The target is a STAS/SEC14 domain-containing protein from Rhodobacterales.

Target sequence: MPCRYTLHPDIGILHCRFSGHLHLDDILGFVDRALRDPGHRDGTNILADARALTRLDIDGPAQRRLSDRLVALERWRGMPRSCAIIAAGEPVWSLVGSIVATTSLESPVVFDRFRNPSGALAFVGLNPRLHSDRFGYLPVP

Starting antibody Fv, numbered sequentially along each chain: VH: QVQLVQSGAEVKKPGASVKVSCKAFGYNFLRDVIHWVRQAPGQGLEWVGWILPIKGFTRYAQKFQGRVTMTRDTSISTAYMELSRLRSDDTAVYYCARQNIITKEGLDSWGQGTMVTVSS VL: DIQMTQSPSSVSASVGDRVTIACQASQYIYNQLNWYQQRPGKAPQLLIYKASNLESGVPSRFSGSGSGTDFTLTINSLQPEDFATYYCQQSNKGPWTFGGGTKLEIK

Computed backbone of the complex, before any changes:
């Protein structure tokens, strides 16, 4: 399962986990499924963990298509929101950075990337000391 | 520290338009949402809409759709709300307020308010 | 739209009292409920966000509780500066909506 999610409606979080080998169509299908979930409210923030990705096959044109799709989807939402993306290292780190930079120019979603969960949790309005266990993350000192 | 400074009071006749400004200090104006909220004398708070300055995305309460326009000038970190075809029941204090989209907290910084009086 | 109902609409209390203000949503809003204080002639100020989190600089005598549709703001040991109007506001679904307010007056 390269793309999975868990909704946490009580704290307004869509927790996404990406693993293995992803192509553009995997991500687009995943986004469509998540949009249809009735617990995915307009203001739901996104916590995306991509640390288990081994390969992300998205070339320049595919990155553009992904960004355009994400922008189009957010035009119709009634609330702005944040999205934190956790990535361990290259080449995923730089690729995520490129997608974030491009999408942020056109989207009402505020994106950023993080090397570890604590910064990401804070970016989506959570307290890492209180909420790390909920997502299976190690507590922060 | 975050500060929002609004333009001064306005007196208008019915049918006119008003444009209120809100200048932001002490934070990244582009990345956080500016909400507009009004309060008629002796009344509660009423949400008018929001603008996200980075791209100028807006959303208006249905009641104001077609009469309100929210804009911004990113070079001077200033948001604007224009309300047209004014009526006496538009008399209110108009506030701008910031929502930190990163922490998703409430409206954590407010302007001082701009009184708009509509009288014949 | 989500209707927010506050009760009571006004309350008289003395310095040192404990006051509880209720807010009820017409739809399930999880923890997406904020509380504001507005002193006479001033802009509102955020007190509590996401039902129970104190905004930075807010005294610990303020607390929020509840989830779903029923929420409570509690002020322990009232101080003179606490006499103000209090508003709840839901941020679960646009448009954002405010309660009608609760005016807290000195007895």

All structures and changes in binding are computed predictions, not measurements.

## Mutant 1

As a result of heavy-chain R59->K / light-chain Y30->K, much predicted affinity is lost. In the starting design, the arginine hydrogen-bonds to the backbone of target R77, and the tyrosine rests against target P9, D10 and R41. Lysine has neither arginine's forked hydrogen-bonding group nor tyrosine's ring, so either substitution could be costly, but the mutant cannot be placed reliably on the target.

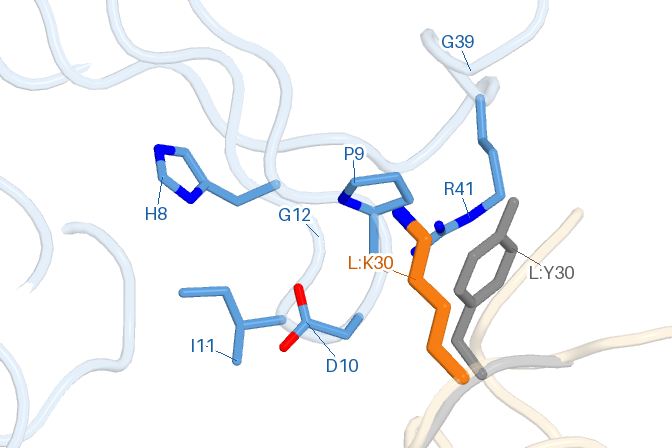
Light-chain Y30->K is overlaid on the starting pose near target P9, D10 and R41, with the old side chain gray, the new one orange and target residues blue. These views use one predicted model apiece and draw its polar contacts as dashes; the description keeps to bonds found in a majority of the models.

## Mutant 2

Heavy-chain R31->T / R59->K amounts to a downgrade in predicted binding. Heavy-chain R31 only grazes target V110 beforehand, and the mutant's pose is too uncertain to assign new contacts. Both mutants containing R59->K fare worse, which suggests that arginine's reach to the target backbone matters, although neither isolates it.

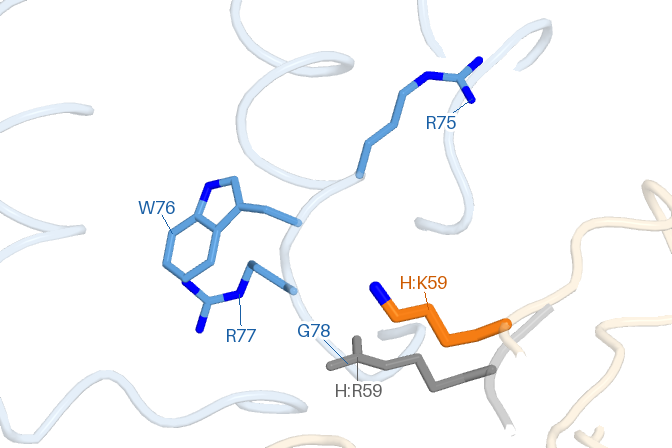
Heavy-chain R59->K is shown beside target R75, W76, R77 and G78.

## Mutant 3

Light-chain Q32->K / N92->D is predicted to make a tighter binder than the starting design, and becomes the incumbent. In CDR-L3, a hydrogen bond from asparagine to target R41 gives way to a salt bridge from aspartate. Light-chain position 32 shifts its marginal contact from target R41 to P9, and the backbone of light-chain G94 gains a hydrogen bond to target D42. Charge pairing plausibly explains the gain, though the substitutions are not tested separately.

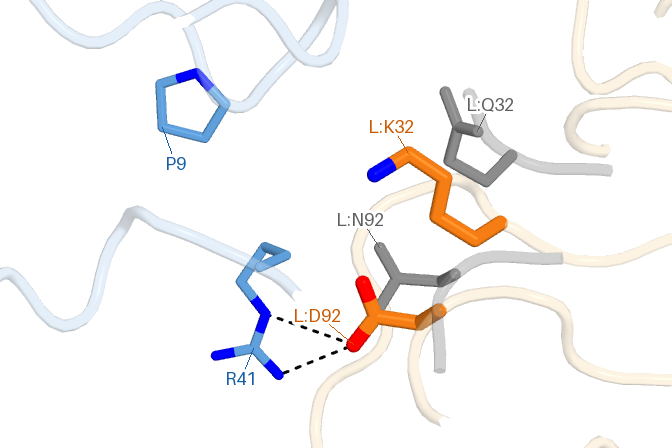
Light-chain Q32->K / N92->D is shown with target P9 and R41.

## Mutant 4

With light-chain Y28->F / Y30->N, the antibody is expected to grip the target less well than the incumbent does. In CDR-L1, position 28 goes from faint contact with target R41 to a hydrogen bond through its own backbone. However, N30 only skims target P9 and R41, which the tyrosine covers. A flat ring suits proline and arginine surfaces, and its loss may outweigh the new bond.

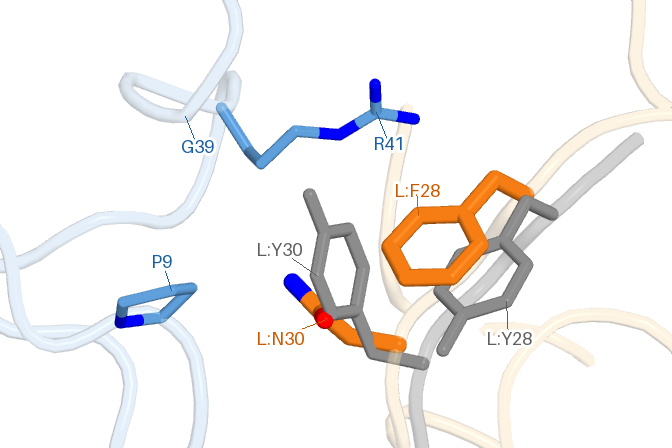
Light-chain Y28->F / Y30->N appears beside target P9, G39 and R41.

## Mutant 5

With heavy-chain V33->M / W50->Q, predicted binding goes down sharply. Both original residues lie against target P80, and the CDR-H2 tryptophan also covers target G78 and M79 while hydrogen-bonding to the G78 backbone. No dependable pose emerges for the mutant. Two flexible side chains probably fit this patch less well than a compact valine and a broad, rigid ring.

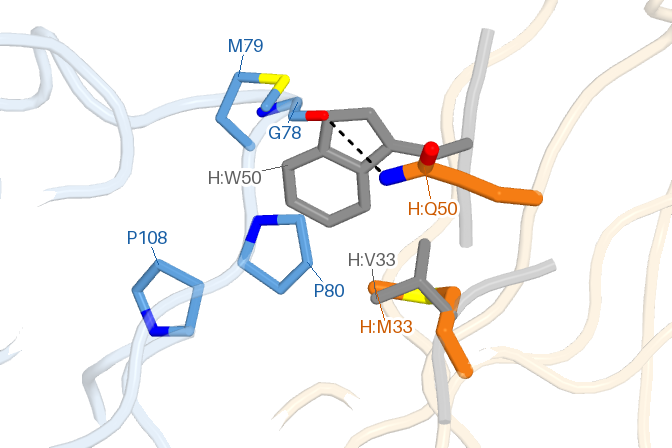
Heavy-chain V33->M / W50->Q is shown with target G78, M79, P80 and P108.

## Mutant 6

Introducing light-chain G94->L leaves predicted binding about the same, and the incumbent stays. Leucine meets target G78 and M79 in place of glycine's backbone hydrogen bond to target D42. Meanwhile, heavy-chain K104 loses its contact with target G43 and its bond to the target P80 backbone. The added nonpolar contact may roughly offset these losses.

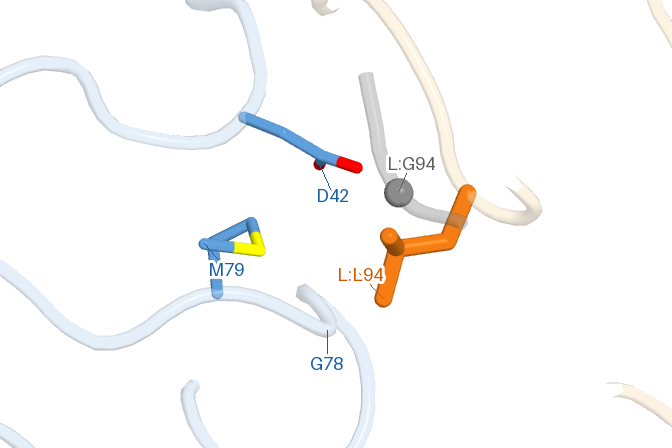
Light-chain G94->L appears near target D42, G78 and M79.

## Mutant 7

As a result of heavy-chain R31->K / I101->L, predicted affinity is gained, and both substitutions are kept. In CDR-H3, leucine touches the same target residues as isoleucine: P80, R81 and V110. Heavy-chain position 31 gives up glancing contacts with target D112 and F123. Elsewhere, heavy-chain K55 reaches target P108, and heavy-chain K104 hydrogen-bonds to target N45. The loops may settle better, but neither substitution can be credited alone.

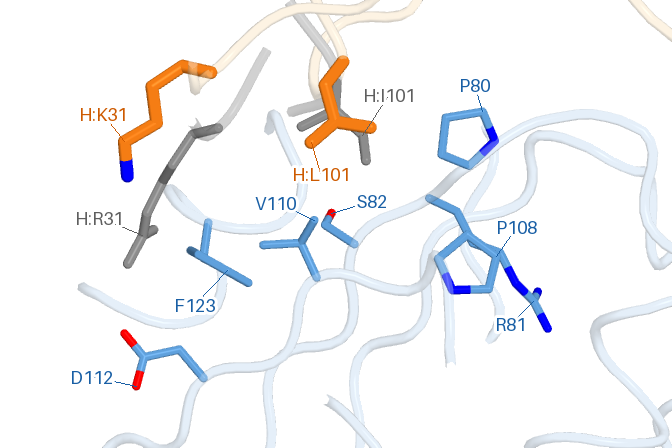
Heavy-chain R31->K / I101->L is shown with target P80, R81, V110, D112 and F123.

## Mutant 8

Light-chain E55->R / W96->M represents an upgrade in modelled binding and is carried forward. Position 55 has no persistent target contact before or after, and methionine drops the tryptophan's contact with target M79. Heavy-chain K104 trades contact with that same residue for a hydrogen bond to the target G43 backbone, while light-chain K32 approaches the like-charged target R41. These mixed changes do not clearly explain the gain.

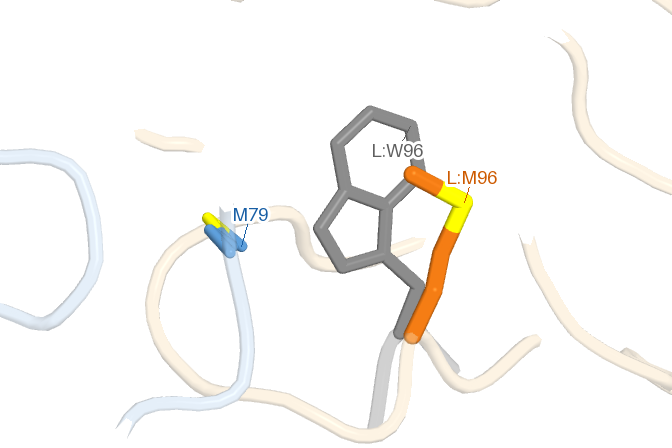
Light-chain W96->M appears beside target M79.

## Mutant 9

Heavy-chain F57->Y / K104->W is predicted to make a far looser binder than the incumbent. The phenylalanine lies along target E106, S107 and P108, and the lysine hydrogen-bonds to target N45 and the backbones of G43 and P80. The mutant's placement is unresolved. Tryptophan seems the more disruptive change because it cannot reproduce that network, but the added tyrosine hydroxyl may also contribute.

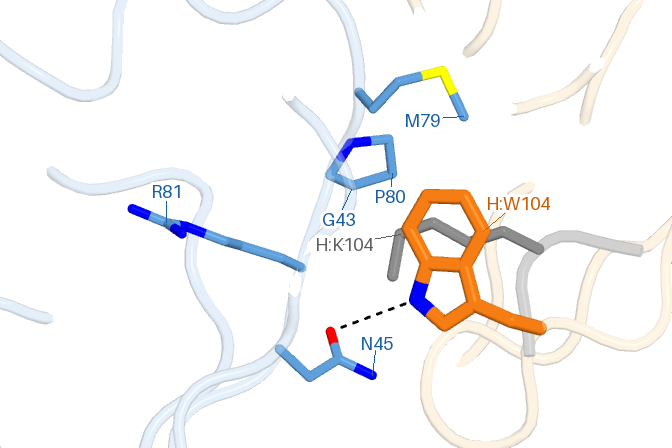
Heavy-chain K104->W is shown among target G43, N45, M79, P80 and R81.

## Mutant 10

With heavy-chain L101->P, the modelled grip on the target is much worse. Leucine sits against target P80 and V110, whereas proline makes no lasting contact. Heavy-chain K104 picks up target F123 and V124, and heavy-chain K55 loses its hydrogen bonds to target S104 and its contact with P108. Proline's short reach and constrained backbone may reshape CDR-H3 and shift the wider interface.

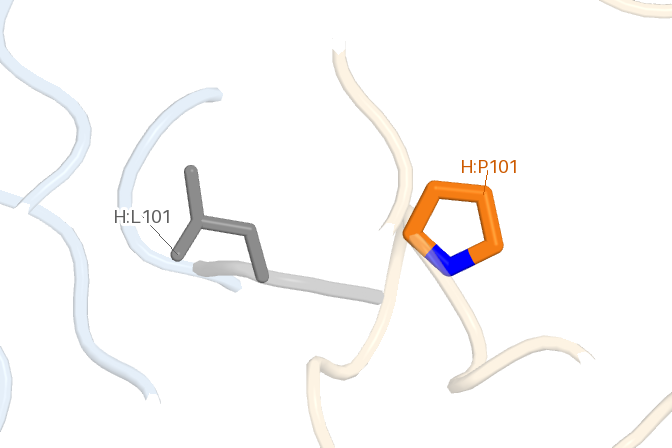
Heavy-chain L101->P is shown with the incumbent overlaid on the mutant's pose and no target residue near enough to draw.

## Mutant 11

Under heavy-chain F57->L / R59->P, computed binding falls steeply. Leucine retains the phenylalanine's contacts with target S107 and P108 but not E106. Proline cannot donate the hydrogen bonds that arginine makes to the backbones of target R75 and R77, and it may also distort CDR-H2. The result again points to arginine at heavy-chain position 59, though the lost ring could share the cost.

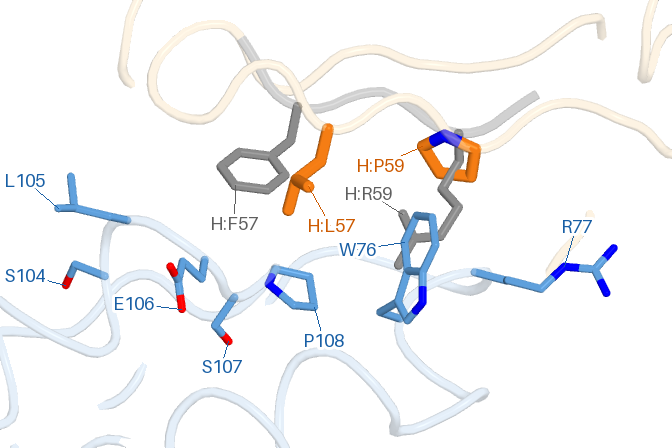
Heavy-chain F57->L / R59->P appears with target R77, E106, S107 and P108.

## Mutant 12

Introducing heavy-chain I102->F raises predicted binding, and this mutant becomes the incumbent. The residue keeps its backbone hydrogen bond to target N45 and its contact with F123, while exchanging target V124 for S82. Heavy-chain T103 now meets target G125, light-chain N31 hydrogen-bonds to the target D10 backbone, and light-chain K32 no longer sits close to the positive charge of target R41. The gain belongs to this single substitution, perhaps because a ring fits better between target S82 and F123.

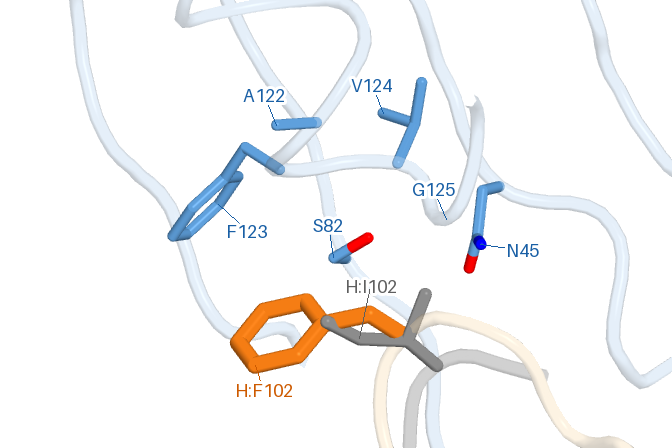
Heavy-chain I102->F is shown with target N45, S82, F123, V124 and G125.

## Mutant 13

As a result of heavy-chain K104->N / light-chain G94->I, predicted affinity is neither gained nor lost, so the incumbent stands. Asparagine gives up lysine's hydrogen bonds to target G43, N45 and P80. Isoleucine replaces glycine's bond to target D42 with contact at target G78, which heavy-chain R59 now also touches. Either the new packing compensates, or the lysine network matters less than it appears to.

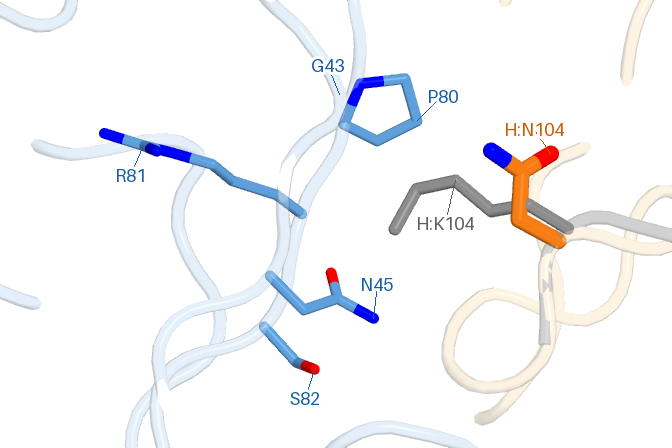
Heavy-chain K104->N appears near target G43, N45 and P80.

## Mutant 14

Heavy-chain K104->W alone is a large downgrade in predicted binding. Tryptophan lies against target M79 and P80 and keeps a hydrogen bond to the P80 backbone, but loses those to target G43 and N45. Because the smaller asparagine is tolerated in mutant 13, albeit with a second substitution, bulk is a likelier cause than lost bonds alone. This substitution could also account for the outcome of mutant 9.

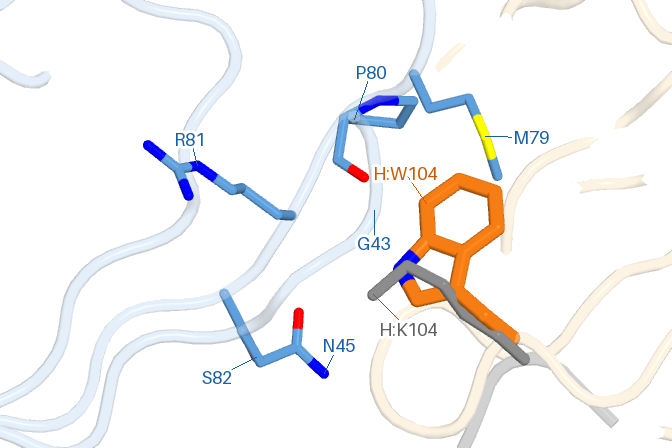
Heavy-chain K104->W is shown with target G43, N45, M79 and P80.

## Mutant 15

Heavy-chain L52->R / light-chain Y30->F is expected to make the antibody a much looser binder than the incumbent. Arginine abandons leucine's contact with target P80, instead hydrogen-bonding to the R81 backbone and touching V110. Phenylalanine keeps tyrosine's contact with target R41 but not P9. Heavy-chain K55 also loses contact with target P108 and its bonds to the S104 and S107 backbones. A long, charged arginine may disturb this nearby lysine, although the missing hydroxyl could matter too.

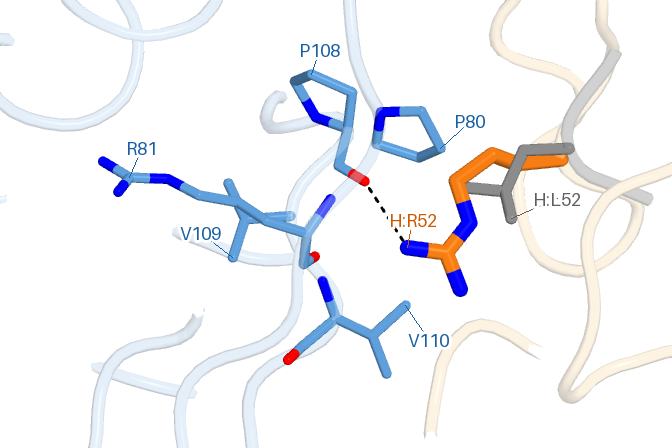
Heavy-chain L52->R appears beside target P80, R81, P108 and V110.

## Preferred design and target requirements

Mutant 12 is the best design overall, with far better predicted binding than the start and a confidently modelled interface. It carries heavy-chain R31->K / I101->L / I102->F and light-chain Q32->K / E55->R / N92->D / W96->M.

Final sequence: VH: QVQLVQSGAEVKKPGASVKVSCKAFGYNFLKDVIHWVRQAPGQGLEWVGWILPIKGFTRYAQKFQGRVTMTRDTSISTAYMELSRLRSDDTAVYYCARQNLFTKEGLDSWGQGTMVTVSS VL: DIQMTQSPSSVSASVGDRVTIACQASQYIYNKLNWYQQRPGKAPQLLIYKASNLRSGVPSRFSGSGSGTDFTLTINSLQPEDFATYYCQQSDKGPMTFGGGTKLEIK

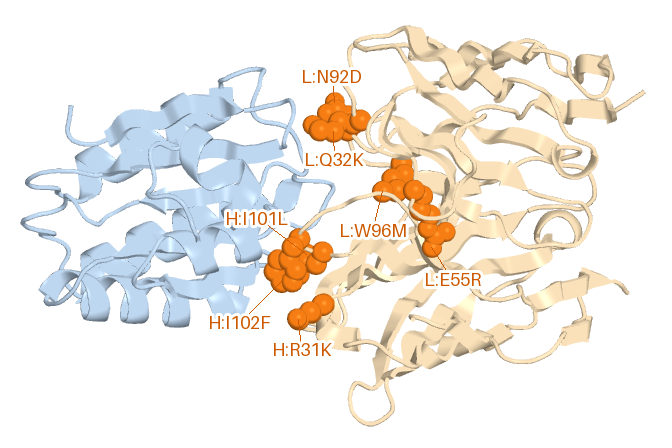
The whole final complex shows the target in pale blue, the antibody in pale orange and the side chains that differ from the start as orange spheres.

The predictions favor nonpolar side chains around target P80, supplied by heavy-chain V33, W50, L52 and L101. They also favor aromatic rings at heavy-chain position 102, against target S82 and F123, and probably at position 57, along target E106 to P108. Long hydrogen-bond donors, heavy-chain K55 and R59, engage the exposed backbone of the target's loops. Target R41 appears best served by an acid at light-chain position 92 and a tyrosine at light-chain position 30, while light-chain position 94 tolerates larger aliphatic residues.

Single substitutions argue most clearly against proline at heavy-chain position 101 and tryptophan at heavy-chain position 104. Less directly, the predictions for paired substitutions discourage replacing heavy-chain W50, heavy-chain R59 or light-chain Y30, or placing arginine at heavy-chain position 52.